The target is a phage tail assembly protein, possibly a single domain of it.

Target sequence: MARYDHEKLIEGLNNLTGFDFTKAELRVRREGDVMPDITFSKRFQAEIAAIALKESAKVLMTMPISDFAEMCAEVGVFLLRGSAEKKGLHLDNNAEELPSDLESAEA

Starting nanobody, numbered sequentially along the chain, as is the target: QVQLVESGGGLVQSGDSLRLSCTASGRSISNFYLGWYRQAPGKRRELVADILPSGSTYYADSVKGRFTISRDNTKDTVYLQMNSLKPEDTAVYYCNAVDYAAMTLYWGKGTQVTVSS

This is the structural model for those sequences.
Amino acid sequence: MARYDHEKLIEGLNNLTGFDFTKAELRVRREGDVMPDITFSKRFQAEIAAIALKESAKVLMTMPISDFAEMCAEVGVFLLRGSAEKKGLHLDNNAEELPSDLESAEA
Amino acid sequence: QVQLVESGGGLVQSGDSLRLSCTASGRSISNFYLGWYRQAPGKRRELVADILPSGSTYYADSVKGRFTISRDNTKDTVYLQMNSLKPEDTAVYYCNAVDYAAMTLYWGKGTQVTVSS
């Protein structure tokens, strides 16, 4: 497999649910992944990408290492952006407040 | 440590173009995952476009063919060229940057874009 489709990946990620998350986590934990926060595991990120792209994780792992790493990072970034939204880091009724979680990057 | 400042918003007519800029201070953006979000009144903030460190881009269906995201790493700036603007594009536009290695996000304060019919 030469490369993945960034647009298809993002569209697929937007359609996933907690069932997809749990399935991917179970797979990688069963394979011995002990990452405390599974969302930072490259294997987990590859499983999520496989579900989103409707591809085999093994096939995705045949990409050149730089393309594989980029794909995995996109999943991580997607989840991180989603987590920030849930914490109210996006502007709602308190949009003029810069939540302290955004200020953590100032360290 | 990193601050994002958007500029280029304003009031325009339907069919006009605008170019938004977002300049980062404090650090180089060459390894950042950059994006533009927008939030209209009463709606959730939505991803409009993003651009990877590799240069690969994504666009929401509502803006495909009309908007173009680009980055200039030498100026630590990300751009959103918005052509053929519609009243539905009216929103506050926010710059987003993710330093994934540091697990940190940065948001700009936003710039208002208003498109009158």

All structures and binding effects here are computational predictions, and none has been measured.

## Trial 1: G35D

The starting design is the first reference, and each edit is compared with the best design so far. In the binder's CDR1, G35 only grazes target R81. G35D is predicted to be severely damaging and is dropped. The complex can no longer be modelled with confidence, so there are no new contacts to interpret. An acid near an arginine looks attractive, but this site may have too little room or water for a carboxylate.

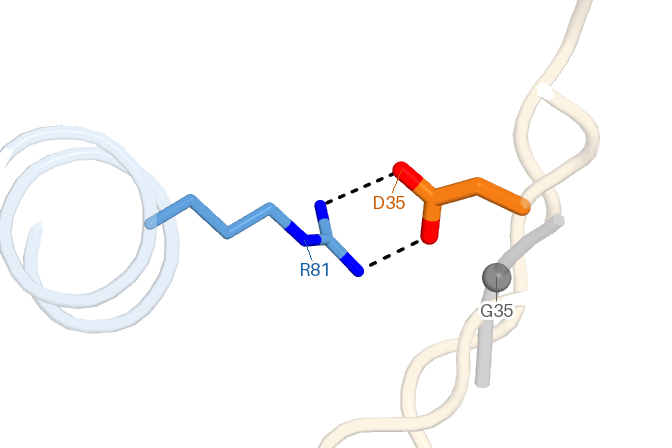
G35D beside target R81, with the old side chain in gray, the new one in orange and target residues in blue. In every panel, a dashed line is a polar contact in that particular model; a bond that most other predictions lack is treated as absent in the text.

## Trial 2: M103R

M103, in the binder's CDR3, rests against target F40. Replacing it with arginine is predicted to be advantageous, and M103R enters the reference. R103 still lies against F40, while binder R45 loses contact with target L91. These contacts do not explain the gain, though arginine can keep a long nonpolar stem against the ring while offering a positive charge to an acid-rich target.

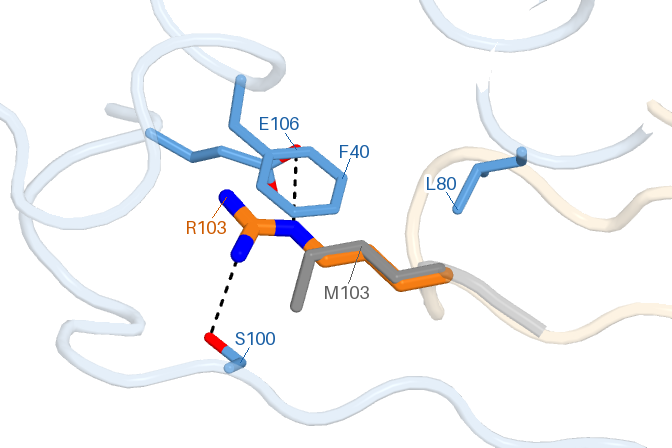
M103R with target F40, L80, S100 and E106, the old binder superimposed on the new pose.

## Trial 3: L52I

The binder's CDR2 residue L52 sits against target H6, E70 and E74. The edit to isoleucine is predicted to be advantageous and is carried forward with M103R. I52 touches the same residues, and binder Y58 moves off target H6. With no new partner to credit, one possibility is that branching nearer the backbone fits this spot better or steadies the loop.

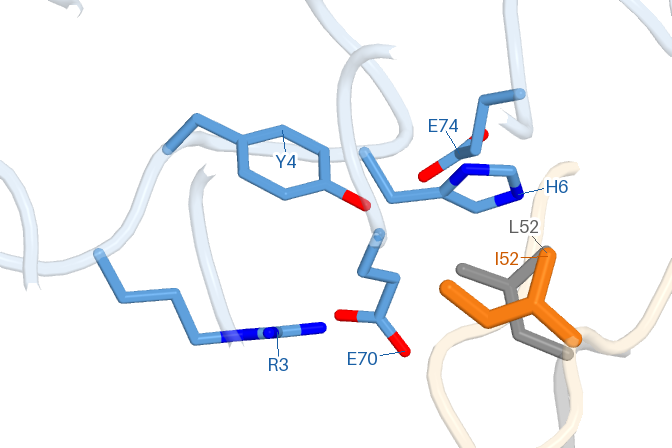
L52I with target R3, Y4, H6, E70 and E74.

## Trial 4: L105V

In the reference, CDR3 residue L105 touches target L80, A84 and E96, and its backbone hydrogen-bonds to that of E96. L105V is predicted to be tolerated, with no clear gain, so leucine stays. Valine keeps L80 and A84 but loses E96 altogether. Covering the nonpolar patch on the target helix probably matters more than reaching the strand.

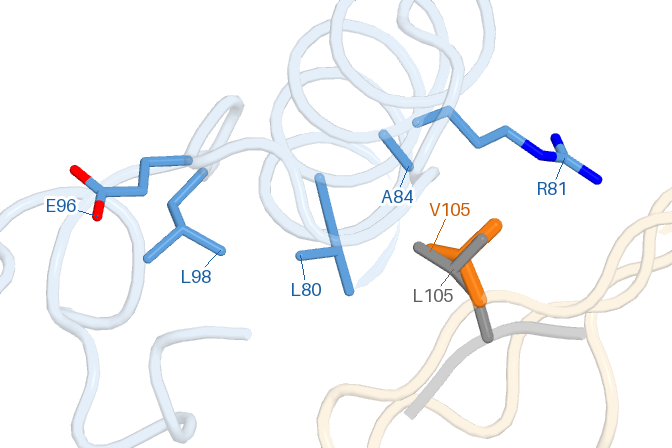
L105V with target L80, R81, A84, E96 and L98.

## Trial 5: Y100K

The binder's Y100, in CDR3, spreads across target F40, A73, G76, V77 and L80 and hydrogen-bonds to Q45. Lysine here is predicted to be highly damaging and is not kept. K100 retains only A73 and brings its charge near the similarly positive target K42. Binder Y58 gains a hydrogen bond to target N14, but that appears to be poor compensation for removing a broad ring from a largely hydrophobic pocket.

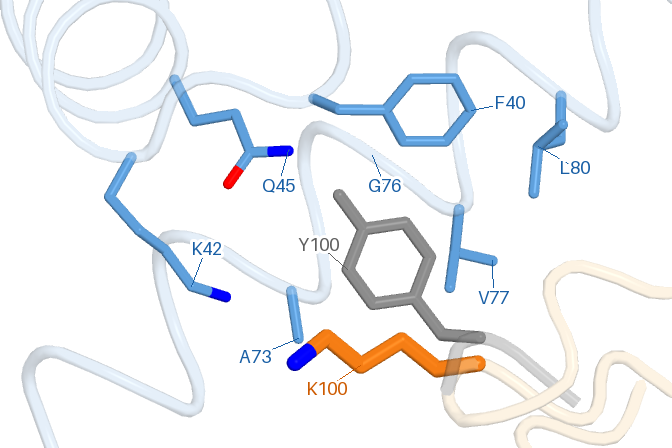
Y100K with target F40, K42, Q45, A73, G76, V77 and L80.

## Trial 6: S56T

S56, in the binder's CDR2, hydrogen-bonds to target R3 and touches H6. Though conservative, S56T is predicted to be damaging, and serine remains. Threonine still meets H6 but loses the bond to R3, and binder I52 also loses H6. The added methyl group may turn the hydroxyl away and crowd the neighbouring packing.

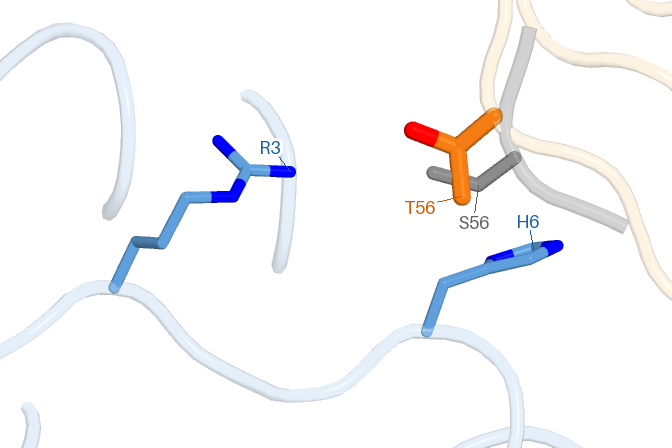
S56T with target R3 and H6.

## Trial 7: Y106F

At the end of the binder's CDR3, Y106 leans on target A95. Removing its hydroxyl with Y106F is predicted to be neutral, leaving the reference unchanged. F106 has no consistent partner on the target, which suggests that this loop contact contributes little.

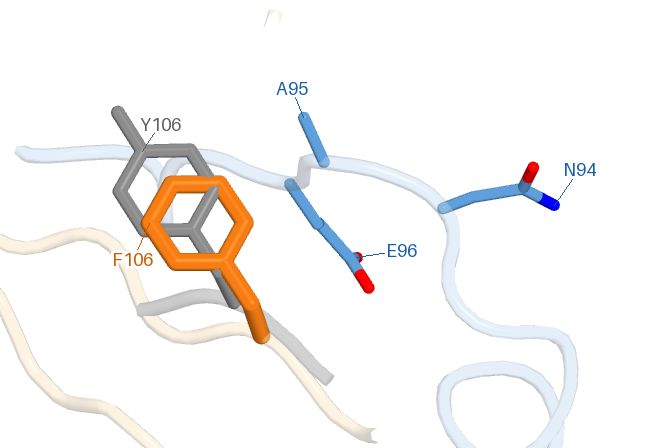
Y106F with target N94, A95 and E96.

## Trial 8: Y33P

CDR1 residue Y33 lies against target V77, and its backbone hydrogen-bonds to target R81. Proline is predicted to be tolerated but offers no advantage, so it is not adopted. P33 keeps V77 and loses the backbone bond, while binder Y58 gains a hydrogen bond to target N14. A compact ring may cover V77 well enough, although the gain elsewhere could mask a cost.

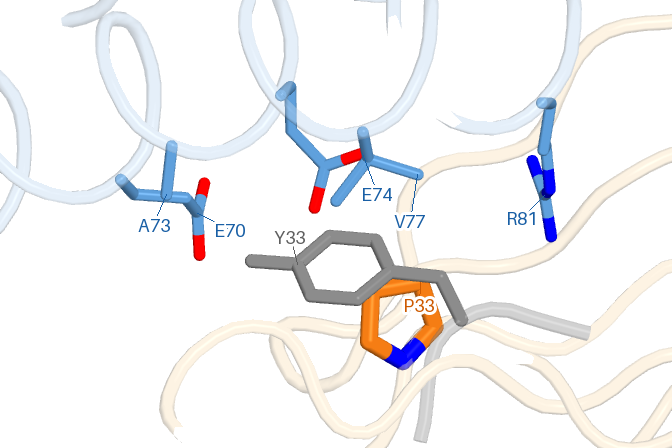
Y33P with target E70, A73, E74, V77 and R81.

## Trial 9: D50E

In the binder's CDR2, D50 hydrogen-bonds to target H6 and forms a salt bridge with R81. Lengthening it to glutamate is predicted to be damaging, and the reference stands. E50 preserves the salt bridge but loses H6 and approaches the negative target E74. Binder Y100 also slips off target L80. The extra methylene probably carries the charge past its best position and into repulsion.

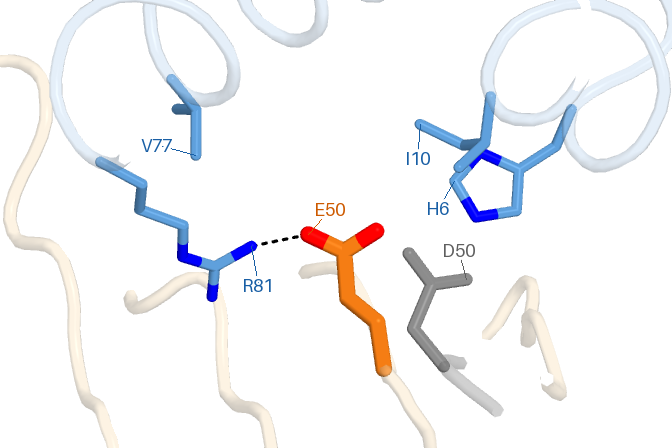
D50E with target H6, I10, V77 and R81.

## Trial 10: Y33K

This edit puts lysine in place of binder Y33, with its V77 contact and backbone bond to R81 on the target. Y33K is predicted to be strongly damaging and is discarded. No reliable bound arrangement emerges, so any explanation is tentative. A flexible, positive side chain may be a poor match for nonpolar V77 and nearby R81.

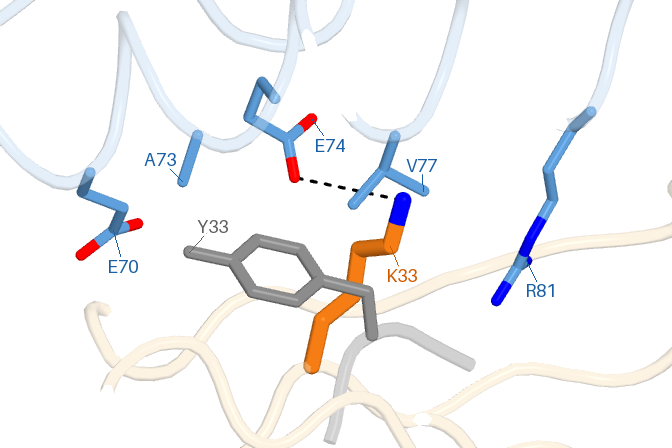
Y33K with target E70, A73, E74, V77 and R81.

## Trial 11: Y33I

Isoleucine now replaces the binder tyrosine that covers target V77 and bonds to R81 through its backbone. The edit is predicted to be very damaging, and Y33 stays. I33 touches target E74 and V77 but lacks the backbone bond. Elsewhere, binder Y37 gains a hydrogen bond to target E85 and binder L105 loses target A84. Proline gave up the same backbone bond without penalty, so a likelier cause is that the branched shape shifts how the binder sits.

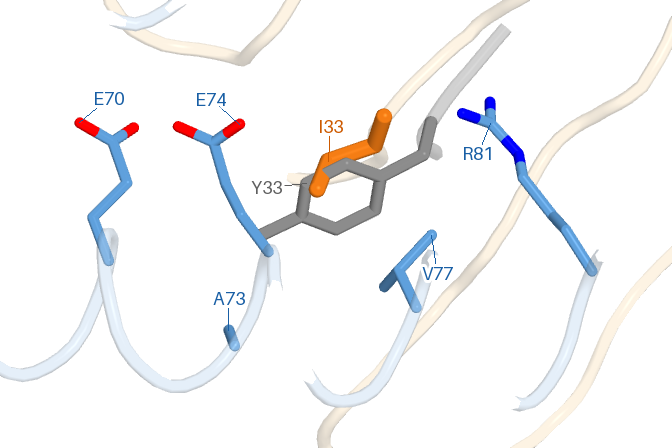
Y33I with target E70, A73, E74, V77 and R81.

## Trial 12: Y33M

Y33M places an unbranched, nonpolar chain at the same binder site next to target V77 and R81. It is predicted to be damaging, though less so than isoleucine, and is set aside. M33 reaches target A73, E74 and V77, without the backbone bond to R81. Touching more residues does not help here, perhaps because a flexible chain lacks the fixed shape of a ring.

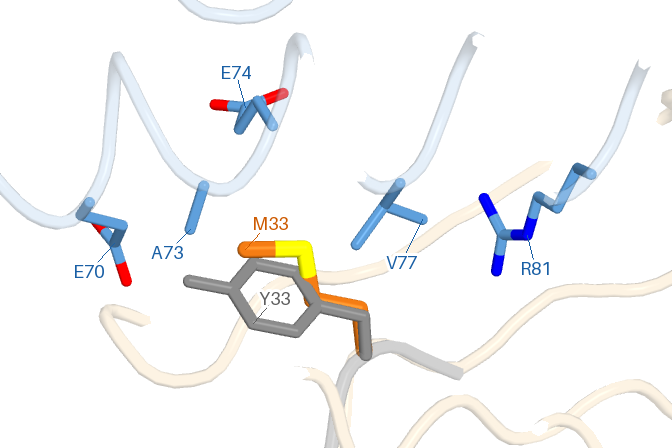
Y33M with target E70, A73, E74, V77 and R81.

## Trial 13: L105I

Binder L105, which meets target L80, A84 and E96, is exchanged for its isomer. L105I is predicted to be tolerated and does not displace the reference. Isoleucine touches target R81 and A84, giving up L80 and E96, including the backbone bond. Together with valine, this suggests that the site accepts various aliphatic shapes near A84.

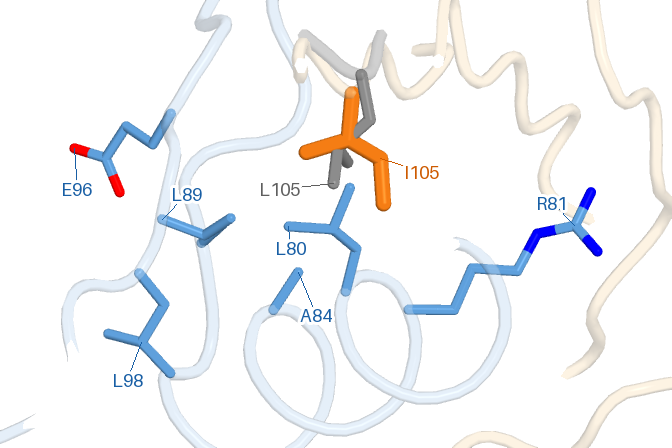
L105I with target L80, R81, A84, L89, E96 and L98.

## Trial 14: N96G

At the base of the binder's CDR3, N96 hydrogen-bonds to target R81. The change to glycine is predicted to be damaging, so asparagine is retained. G96 makes no lasting contact with the target. Binder Y37 picks up a hydrogen bond to R81, but binder V98 loses R81 and binder L105 loses target L80. Asparagine may help position the arginine, and glycine may also loosen the loop.

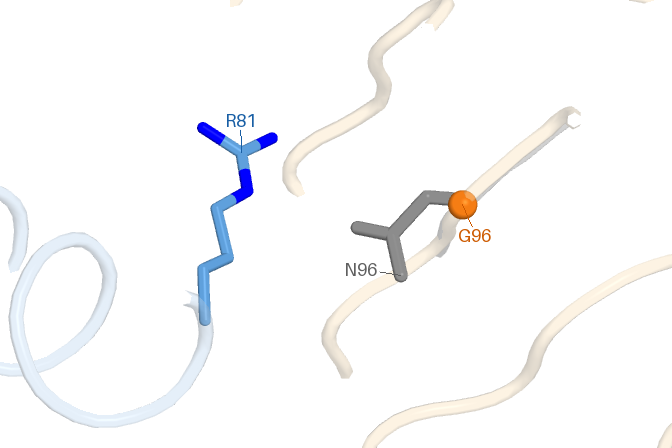
N96G beside target R81.

## Trial 15: G35A

G35A adds a methyl group where the binder's glycine just brushes target R81. It is predicted to be advantageous and joins L52I and M103R in the reference. A35 still makes only marginal contact with R81, and binder D50 loses its salt bridge to that residue, so the contacts do not account for the gain. Alanine may fill a small gap or stiffen the strand, without the bulk and charge of aspartate.

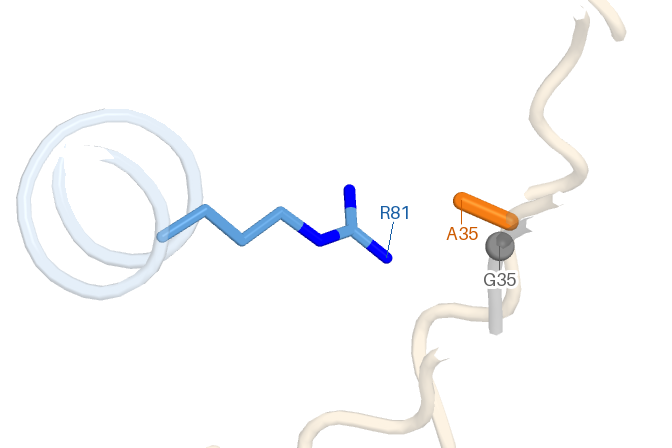
G35A beside target R81.

## Trial 16: Y33F

Y33 of the binder still rests on target V77, with its backbone bonded to R81. Y33F is predicted to be tolerated, with no real improvement, and tyrosine is kept. F33 preserves both interactions and also touches target E70, A73 and E74. The hydroxyl therefore seems dispensable, and the tolerated residues at this position all have a ring.

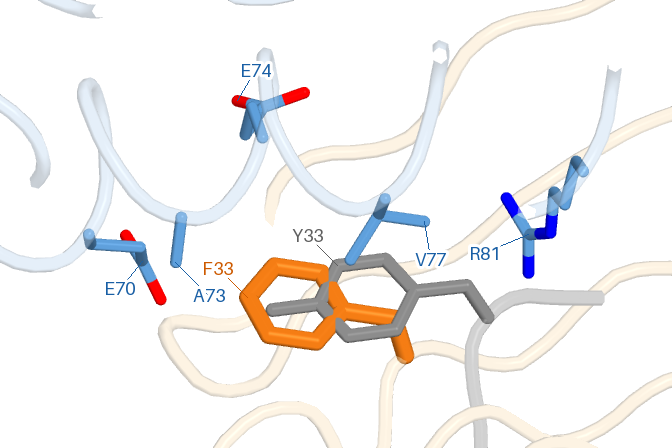
Y33F with target E70, A73, E74, V77 and R81.

## What the predictions favor

The best design carries G35A/L52I/M103R. It is predicted to be a large improvement on the start, and its interface is modelled with confidence.

Final sequence: QVQLVESGGGLVQSGDSLRLSCTASGRSISNFYLAWYRQAPGKRRELVADIIPSGSTYYADSVKGRFTISRDNTKDTVYLQMNSLKPEDTAVYYCNAVDYAARTLYWGKGTQVTVSS

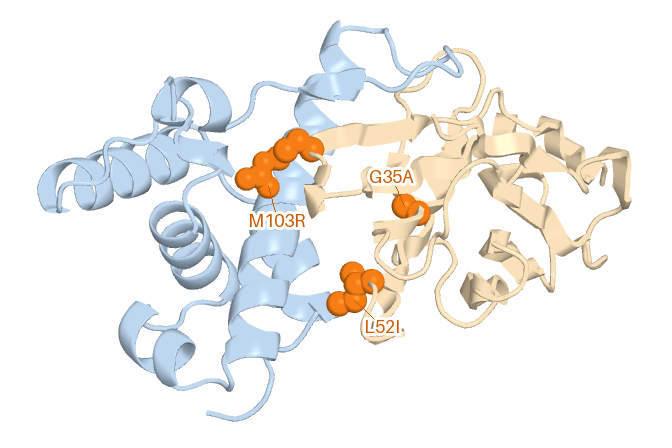
The whole final complex, with the target in pale blue, the binder in pale orange and side chains that differ from the start as orange spheres.

The predictions favor a binder that covers the target's nonpolar surface around F40, A73, V77 and L80. Tyrosine at binder position 100 fills this region and hydrogen-bonds to target Q45, supported by V98. Position 33 prefers a ring against target V77, whether tyrosine, phenylalanine or proline. Position 105 accepts leucine, isoleucine or valine near target A84. Arginine is favored at 103, where in the final model it touches target F40 and forms a salt bridge with target D101.

Around target R81, the preference is for hydrogen-bonding asparagine at binder position 96 and small, neutral alanine at 35. Toward target R3, H6, E70 and E74, CDR2 does best with isoleucine at 52 and short polar side chains, aspartate at 50 and serine at 56. Binder S54, Y58 and K64 extend this face to target E7 and I10 or bond with R3 and E70, though they were not varied.

The changes to avoid in the binder are lysine at 33 or 100, isoleucine or methionine at 33, aspartate at 35, glycine at 96, and even modest enlargement at 50 or 56. On this target, the modelled interface appears to depend more on well-fitting shapes and well-placed charges than on additional contacts.